The target is ribosomal protein L29 from Bacillaceae.

Target sequence: MNKSLILLDIQTLNNELSNNRKRSIKIIKRLQQEPTNLMLKRRLKKIKLDNENISKKQHELWKLYKEK

Starting antibody Fv, numbered sequentially along each chain: VH: EVQLVESGAEVKKPGASVKVSCKASGYTFTSYLIHWVRQAPGQRLEWMGWIVAGDGVTKYSQKFQDRVTITRDTSASTAYMELSSLRSEDTAIYYCARQPLLQPGDPSPTPGNVLDYWGQGTLVTVSS VL: QSALTQPASVSGSPGQSITISCTGTSSDTRLISFVSWFQQHPGKAPKLMLYDVDDRASGVSSRFSGSKSGNTASLTISGLQAEDEADYYCSSFGSNHEWVFGGGTKLTVL

Predicted complex (target, then binder):
């Protein structure tokens, strides 16, 4: 098992989380102006679910990294 | 206060080796990667490789993989870069820099893909 | 050739805004999503200014901002000052864990 490749996967997921944070900030700012926009609320919820899945994948990859 | 302090300047002859040290302080050394980056006079920055300070896993640039060895001593919070078979074109300033290695639940304010602190640089001169 | 391409030099007058570009290869557009920017004064180590395209490092003036469009990341310095005269490098890392630096851009303040 190549540990440096596992780190690449972890770092890629870090970047996906960073991109999602920026998308969320944009949606939150629009919701301040459009507080009843259901499409924006749904997009934000989908991003939160995506982040939960990404965090689970990172946790699994970190366990793999620490195994012999 | 985060600091990376490198060893002093070196003068070497072609064919020799050099080993530069990078002593870290002000943070948890084993939670970071240490990178080595060099810069020849008037030239661009050139990435050489990294080491995971906590367990010693390394990745080398394809250009340097046959000549570079990166190590660390966790009890001294110090990383090392050794470059062998020196040539005149290896004359450069050699920098160390750190990168966070974030884990789930880590409260670090810095994302994991950033070189946020650098050593002062070590001039290595290779002359015949 | 480097996977990140920068202009060799840019210049501006005090008070102006200037922009330095960093263009990735057409085959790896994700490279631009991870861009960091470094400022380097003569004889000094590089200093991190921006990361993740547009996030400012701690203590960095709001005159420095970042953006991306298509396959190009940009560093913009507004209200140009004499101390901004330096070399500027973009960097990122590729799919093989190798870090890449652009060729650098010398900013001259006239």
């Amino acid at each position: 098992m190549n540990k440096s490749l596992i780190l690449l996967d972890i770092q890629t997921l870090n970047n996906e989380l960073s991109n999602n944070r920026k998308r969320s900030i944009k949606i939150i700012k629009r919701l301040q102006q459009e507080p009843t926009n259901l499409m924006l609320k749904r997009r934000l919820k989908k991003i939160k679910l995506d982040n939960e899945n990404i965090s689970k994948k990172q946790h699994e990859l970190w366990k793999l990294y620490k195994e012999k | 206060e985060v600091q990376l302090v490198e060893s002093g300047a070196e003068v070497k002859k072609p064919g020799a080796s050099v080993k530069v040290s990078c002593k870290a302080s002000g943070y948890t050394f084993t939670s970071y990667l240490i990178h080595w980056v060099r810069q020849a006079p008037g030239q661009r920055l050139e990435w050489m490789g990294w080491i995971v300070a906590g367990d010693g896993v390394t990745k080398y640039s394809q250009k340097f993989q046959d000549r570079v060895t990166i190590t660390r001593d966790t009890s001294a919070s110090t990383a090392y870069m050794e470059l062998s078979s020196l040539r005149s074109e290896d004359t450069a300033i050699y920098y160390c820099a750190r990168q966070p290695l974030l884990q789930p639940g880590d409260p670090s304010p810095t994302p994991g893909n950033v070189l946020d602190y650098w050593g002062q640089g070590t001039l290595v001169t290779v002359s015949s | 050739q480097s996977a990140l391409t920068q202009p060799a030099s840019v210049s501006g007058s005090p008070g102006q805004s200037i922009t330095i570009s960093c263009t990735g290869t057409s085959s790896d557009t994700r490279l631009i999503s991870f861009v960091s920017w470094f400022q380097q004064h003569p004889g000094k180590a590089p200093k991190l200014m921006l990361y993740d395209v547009d996030d400012r490092a701690s203590g960095v003036s709001s005159r420095f901002s970042g953006s991306k469009s298509g396959n190009t990341a940009s560093l913009t310095i507004s209200g140009l000052q004499a101390e901004d005269e330096a070399d500027y490098y973009c960097s990122s890392f590729g799919s093989n864990h190798e870090w890449v630096f652009g060729g650098g851009t010398k900013l001259t303040v006239l």

All structures and binding effects here are model predictions, and experiments might show otherwise.

## Step 1

What does VH P104E with VL F34W/A57P do?

Result: Predicted affinity increases, and the design becomes the running best. In CDR-H3, VH P104 lay against target Q58, H59 and W62. Glutamate keeps W62 and adds a hydrogen bond to H59 and a salt bridge to K66, a plausible source of the gain. VL 34 still meets target N15, and VL 57 makes no steady contact. The pose also shifts, so credit is hard to assign.

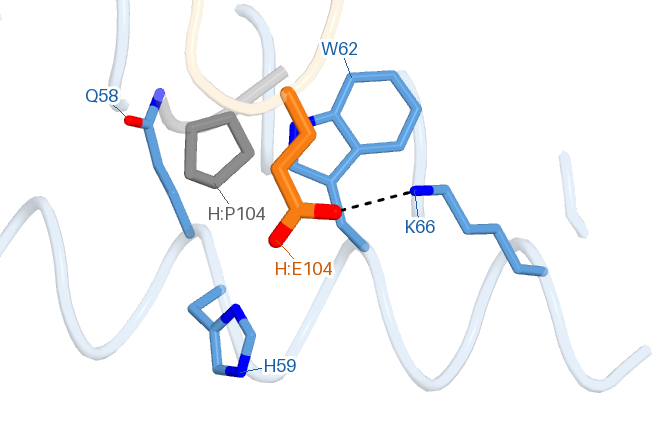
VH P104E beside target Q58, H59, W62 and K66, with the old side chain gray, the new one orange and the target blue. The close-ups each come from a single predicted structure, whose polar contacts are dashed; the description keeps to bonds found in a majority of the models.

## Step 2

How does VL W99I fare in CDR-L3?

Result: It is computed to be favorable and is kept. The tryptophan only grazed target Q11, and isoleucine has no lasting contact. Removing bulk may let the binder reseat: the pose shifts, bringing VH L33 against target L8 and VH V52 against S4.

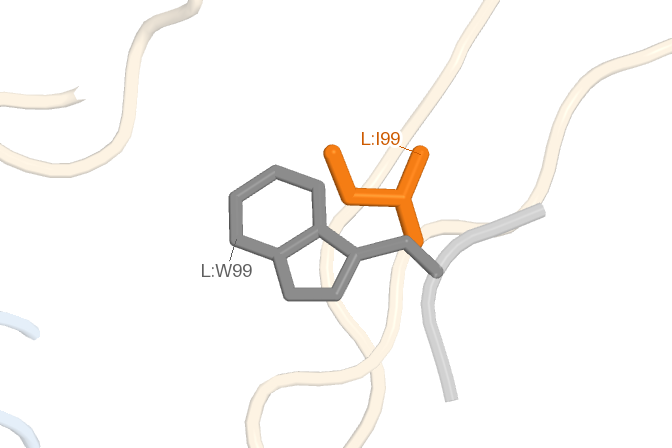
VL W99I, with the old binder superimposed on the new pose and no target residue close enough to draw.

## Step 3

What follows from VH V52L/D55E in CDR-H2?

Result: Predicted affinity falls sharply, and no reliable pose emerges. VH V52 rested on target S4, and VH D55 hydrogen-bonded to it. Both replacements are longer, which may crowd this small serine.

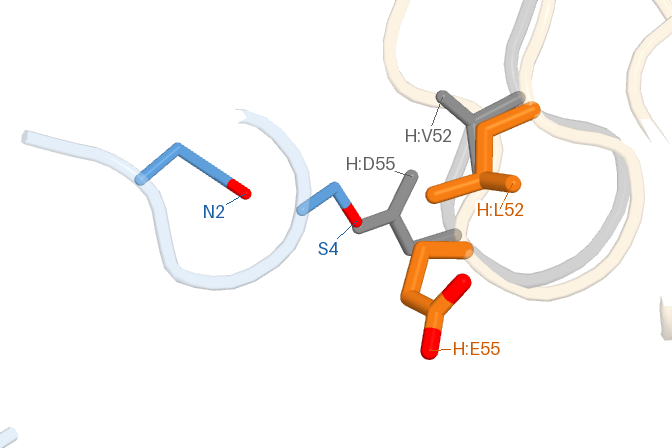
VH V52L/D55E placed on the earlier pose, near target N2 and S4.

## Step 4

How does CDR-H3 respond to VH L101D/P109Y/G112Y?

Result: The set is predicted to be strongly deleterious, leaving the pose uncertain. VH L101 lay against target L7 and L8, a greasy surface ill suited to aspartate. The tyrosines also add bulk where VH P109 and G112 had little or no contact.

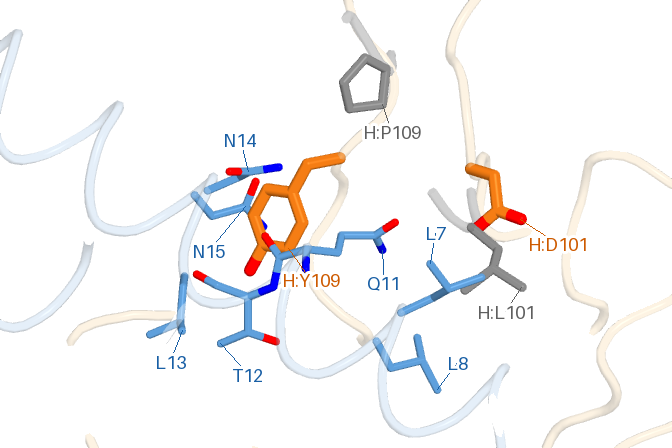
VH L101D/P109Y placed on the earlier pose, near target L7, L8, Q11 and N14.

## Step 5

What about VH L101P/N113H?

Result: This is expected to be a far weaker binder, without a dependable pose. Proline may not reach target L7 and L8 as leucine did, and histidine may not reproduce the hydrogen bonds from VH N113 to target Q11 and T12.

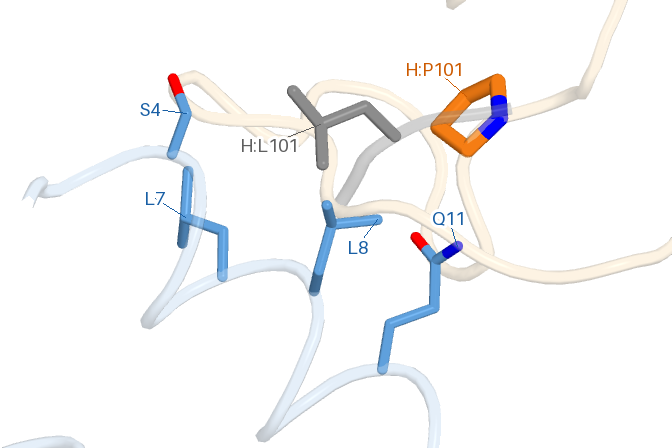
VH L101P placed on the earlier pose, near target L7, L8 and Q11.

## Step 6

Does VL D52E in CDR-L2 matter?

Result: It is predicted to be neutral and is not kept. Aspartate brushed target K22, while glutamate brushes N15, S18 and K22. The charge is preserved, and the extra reach yields no firm contact.

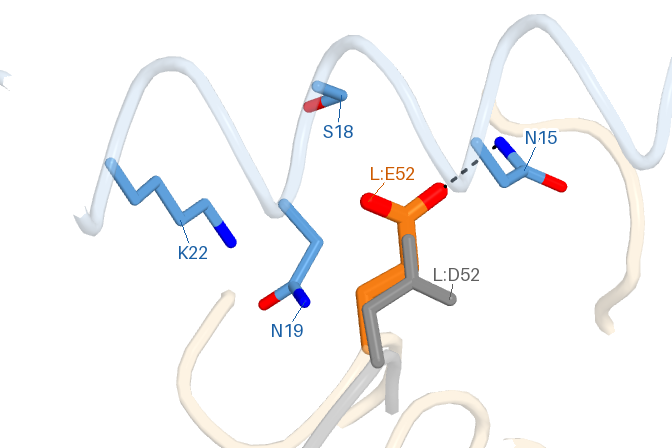
VL D52E beside target N15, S18, N19 and K22.

## Step 7

What happens with VH G112N and VL H97I?

Result: Predicted affinity decreases steeply, and the binder cannot be placed with confidence. VL H97 in CDR-L3 sat against target L8 and D9 and hydrogen-bonded to D9, which an isoleucine side chain cannot do. Asparagine at VH 112, near target Q11 and N15, could also contribute.

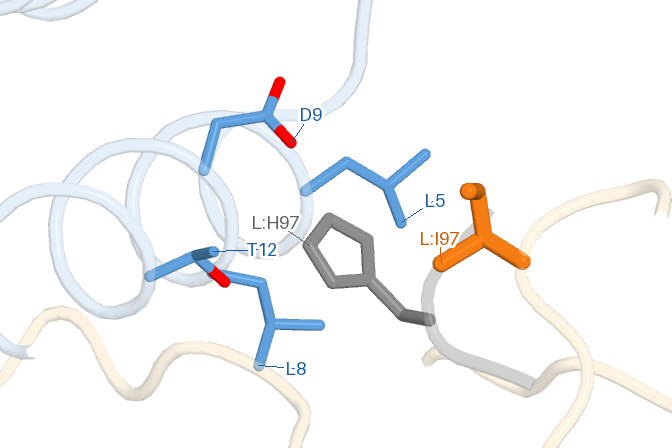
VL H97I placed on the earlier pose, near target L8, D9 and T12.

## Step 8

How does VH L33F/N113D with VL D52Y compare?

Result: The combination is computed to be highly unfavorable, with no trustworthy pose. A ring at VH 33 in CDR-H1 may crowd target L8. Aspartate at VH 113 loses the amide's hydrogen-bond donor beside target Q11 and T12, and VL 52 loses its negative charge near target K22. Any of these could be responsible.

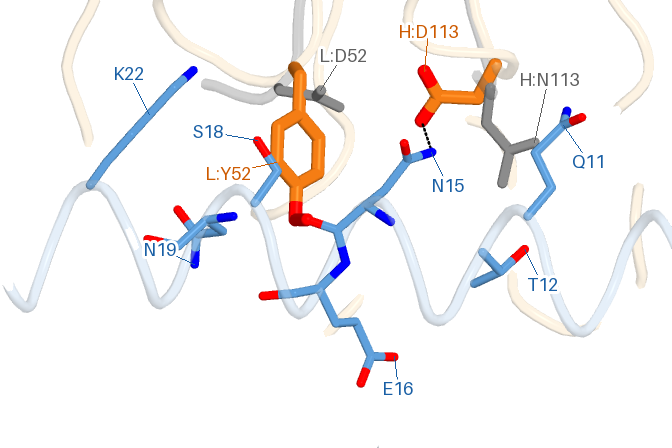
VH N113D and VL D52Y with target Q11, T12, N15 and K22.

## Step 9

What comes of VH G105D and VL W34F?

Result: Predicted affinity rises, giving a new running best. VL 34 in CDR-L1 returns to phenylalanine, keeping target N15 and E16 but losing T12. VH 105 has no steady contact before or after, and VH L102 loses target L7. The contacts do not explain the gain.

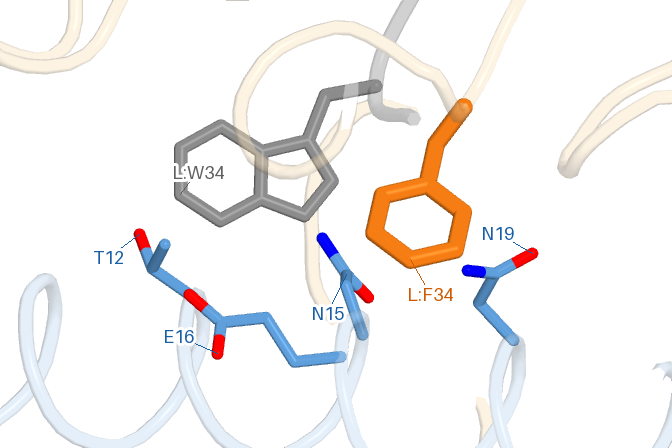
VL W34F beside target T12, N15, E16 and N19.

## Step 10

What is the effect of VH L33Y/E104S with VL L31K?

Result: A much weaker binder is expected, and its pose is unresolved. Tyrosine, like phenylalanine earlier, may be too large for VH 33 against target L8. Serine would struggle to cover target W62 and Y65 as VH E104 did. VL L31 had no stable contact to lose.

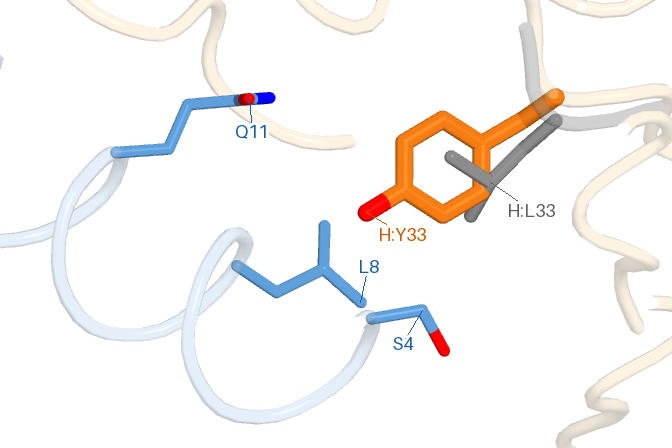
VH L33Y placed on the earlier pose, near target S4, L8 and Q11.

## Step 11

Where does VH G112K with VL L31Y/S33R lead?

Result: The set is predicted to be beneficial and is carried forward. VH G112 only skimmed target Q11 and N15, whereas lysine lies against Q11 and hydrogen-bonds to N15 through the backbone. VL 33 trades a glancing contact with target N19 for a salt bridge to E16. Both changes plausibly help, while VL 31 still makes no steady contact. Nearby, VH L102 regains target L7, VH P109 meets N14, and VH E104 hydrogen-bonds to Y65.

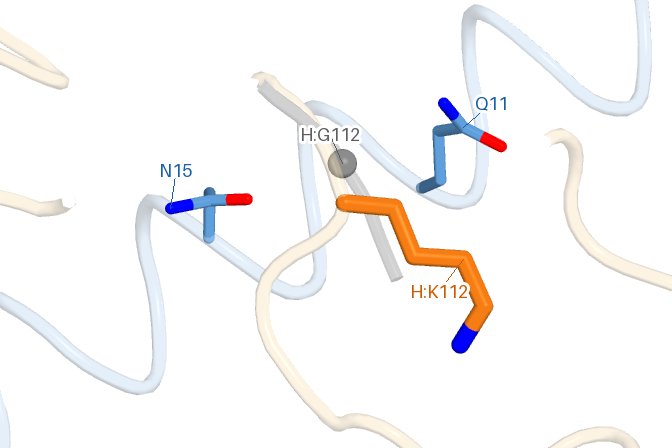
VH G112K beside target Q11 and N15.

## Step 12

What changes with VH E104Y and VL R33H?

Result: Predicted affinity is about the same, so the running best stays. Tyrosine at VH 104 gives up the hydrogen bond to target Y65 but lies across W62, Y65 and K66. Histidine at VL 33 swaps the salt bridge to target E16 for contact with N19. The broader packing may offset the lost polar bonds.

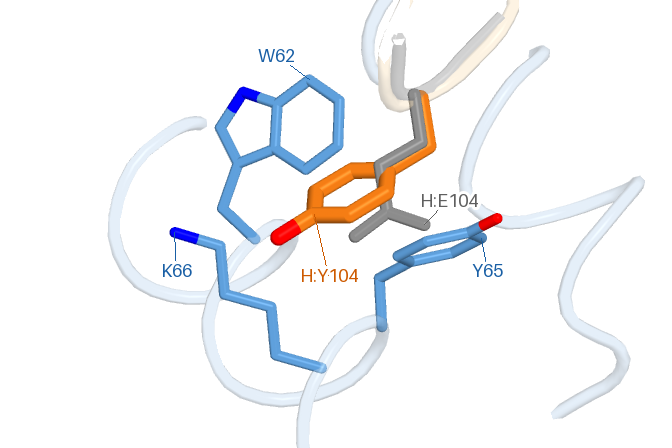
VH E104Y beside target W62, Y65 and K66.

## Step 13

How does VH L102E/S108V with VL F34L perform?

Result: Predicted affinity falls a long way. VH L102 touched target L7, I10, Q11 and W62. Glutamate loses I10 and, despite a new hydrogen bond to N14, puts a charge in a largely hydrophobic site. Leucine at VL 34 keeps target N15 but loses T12 and E16, and VH 108 loses a faint contact with N14. The cost may be shared.

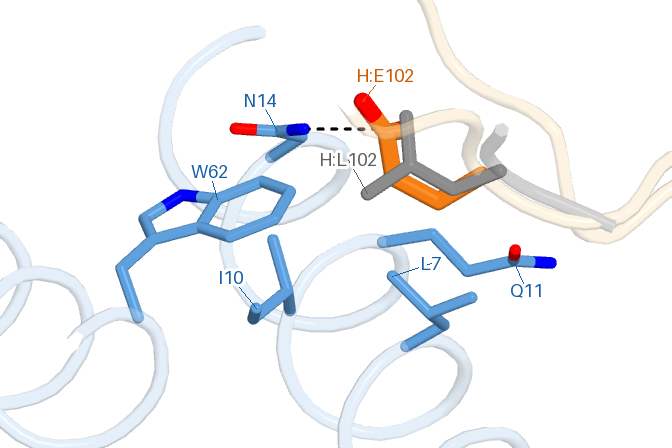
VH L102E among target L7, I10, Q11, N14 and W62.

## Step 14

And VH L102P alone?

Result: It is computed to be very unfavorable. Proline keeps target L7, I10 and Q11 but loses W62 and the backbone hydrogen bond to Q11, consistent with its shorter reach and missing amide hydrogen. This single mutation shows that the position matters in itself.

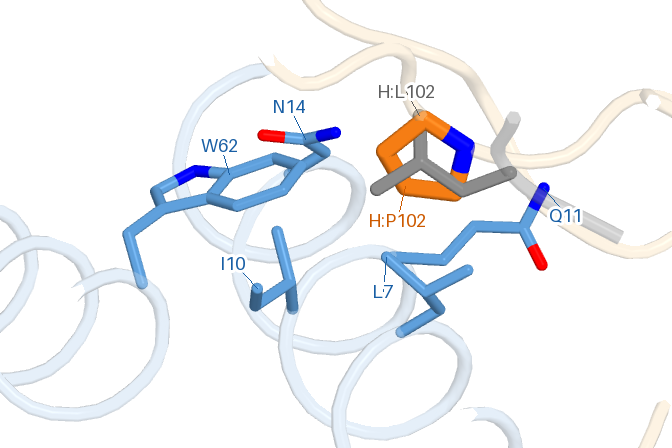
VH L102P among target L7, I10, Q11, N14 and W62.

## Step 15

What does VH P100L/L101R with VL H97N do?

Result: Predicted affinity decreases greatly, and the binder adopts a different pose. VH 100 loses its backbone hydrogen bond to target Q11, and VH 101 leaves L7 and L8, probably poor partners for charged arginine. VL 97 moves from target L8 and D9 to L7 and the backbone of S4.

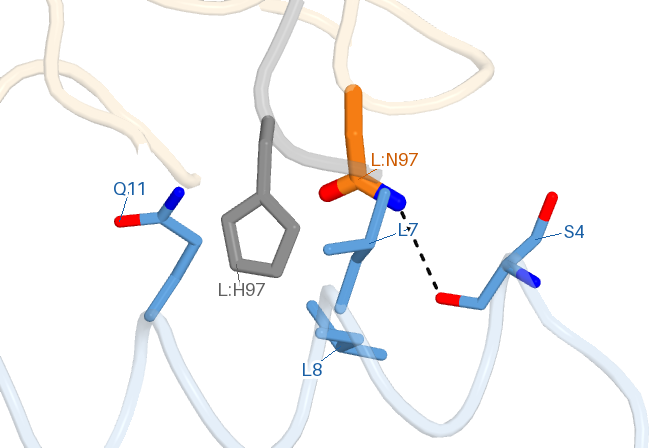
VL H97N near target S4, L7, L8 and Q11, with the old binder superimposed on the new pose.

## Step 16

How does VH K112G with VL I32V turn out?

Result: The pair is predicted to be deleterious. Glycine makes a backbone hydrogen bond to target Q11 but loses lysine's packing there and its bond to N15. VH N113 and VL D52 also lose their bonds to target N15. VL 32 has no steady contact either way, so losing the lysine is the likelier cause.

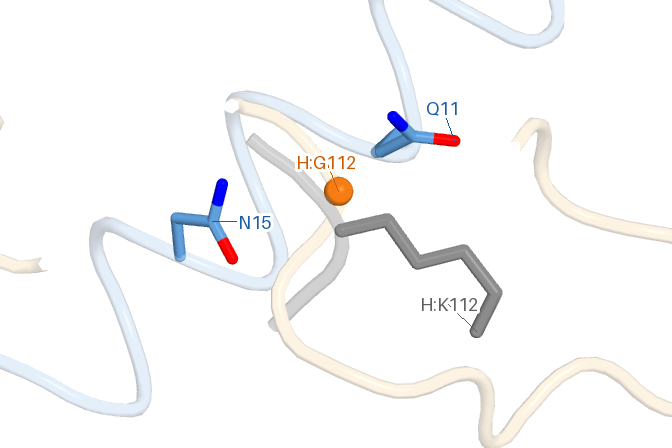
VH K112G beside target Q11 and N15.

## Step 17

What results from VH D55G/L101F/K112N?

Result: It is expected to bind far more weakly, with no convincing pose. Glycine removes the VH 55 side chain that hydrogen-bonded to target S4. Phenylalanine may fit poorly against target L7 and L8, and asparagine may be too short to lie along Q11 as lysine did.

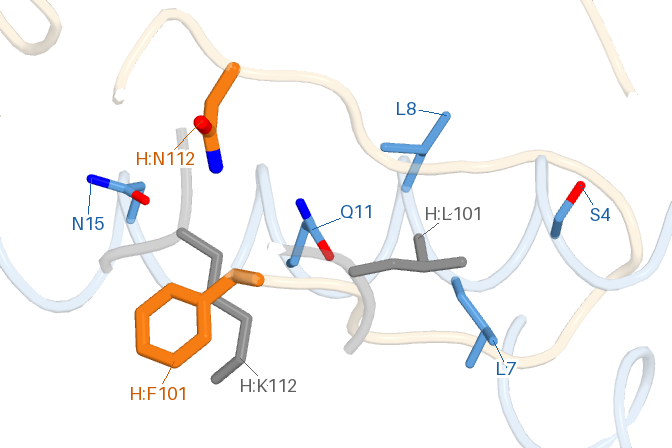
VH L101F/K112N placed on the earlier pose, near target L7, L8, Q11 and N15.

## What the target wants

The best design comes from step 11 and carries VH P104E/G105D/G112K and VL L31Y/S33R/A57P/W99I. It has a confidently modelled interface and is expected to be a much stronger binder than the start.

Final sequence: VH: EVQLVESGAEVKKPGASVKVSCKASGYTFTSYLIHWVRQAPGQRLEWMGWIVAGDGVTKYSQKFQDRVTITRDTSASTAYMELSSLRSEDTAIYYCARQPLLQEDDPSPTPKNVLDYWGQGTLVTVSS VL: QSALTQPASVSGSPGQSITISCTGTSSDTRYIRFVSWFQQHPGKAPKLMLYDVDDRPSGVSSRFSGSKSGNTASLTISGLQAEDEADYYCSSFGSNHEIVFGGGTKLTVL

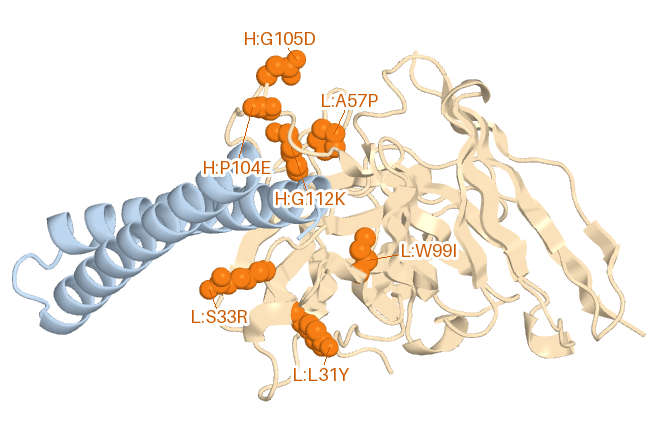
The final complex, with the target pale blue, the binder pale orange and side chains that differ from the start as orange spheres.

The predictions favor leucines at VH 33, 101 and 102 against the hydrophobic patch of target L7, L8, I10 and W62. Around it, they favor VH K112 and N113 at target Q11, T12 and N15, with VL F34 alongside. VH V52 and D55 suit target S4, and VL H97 supplies a hydrogen bond to D9. At the edges, VL D52, D54 and D55 pair with target K22, and VL R33 pairs with E16. There is some latitude: VL 52 accepts glutamate, and VH E104Y with VL R33H is tolerated.

The predictions disfavor proline at VH 102 and prefer isoleucine to tryptophan at VL 99, each tested alone. They also argue against charges, prolines or aromatic rings in place of the three leucines, longer side chains beside target S4, and replacing VH N113 or VL H97, though that evidence comes from combined mutations.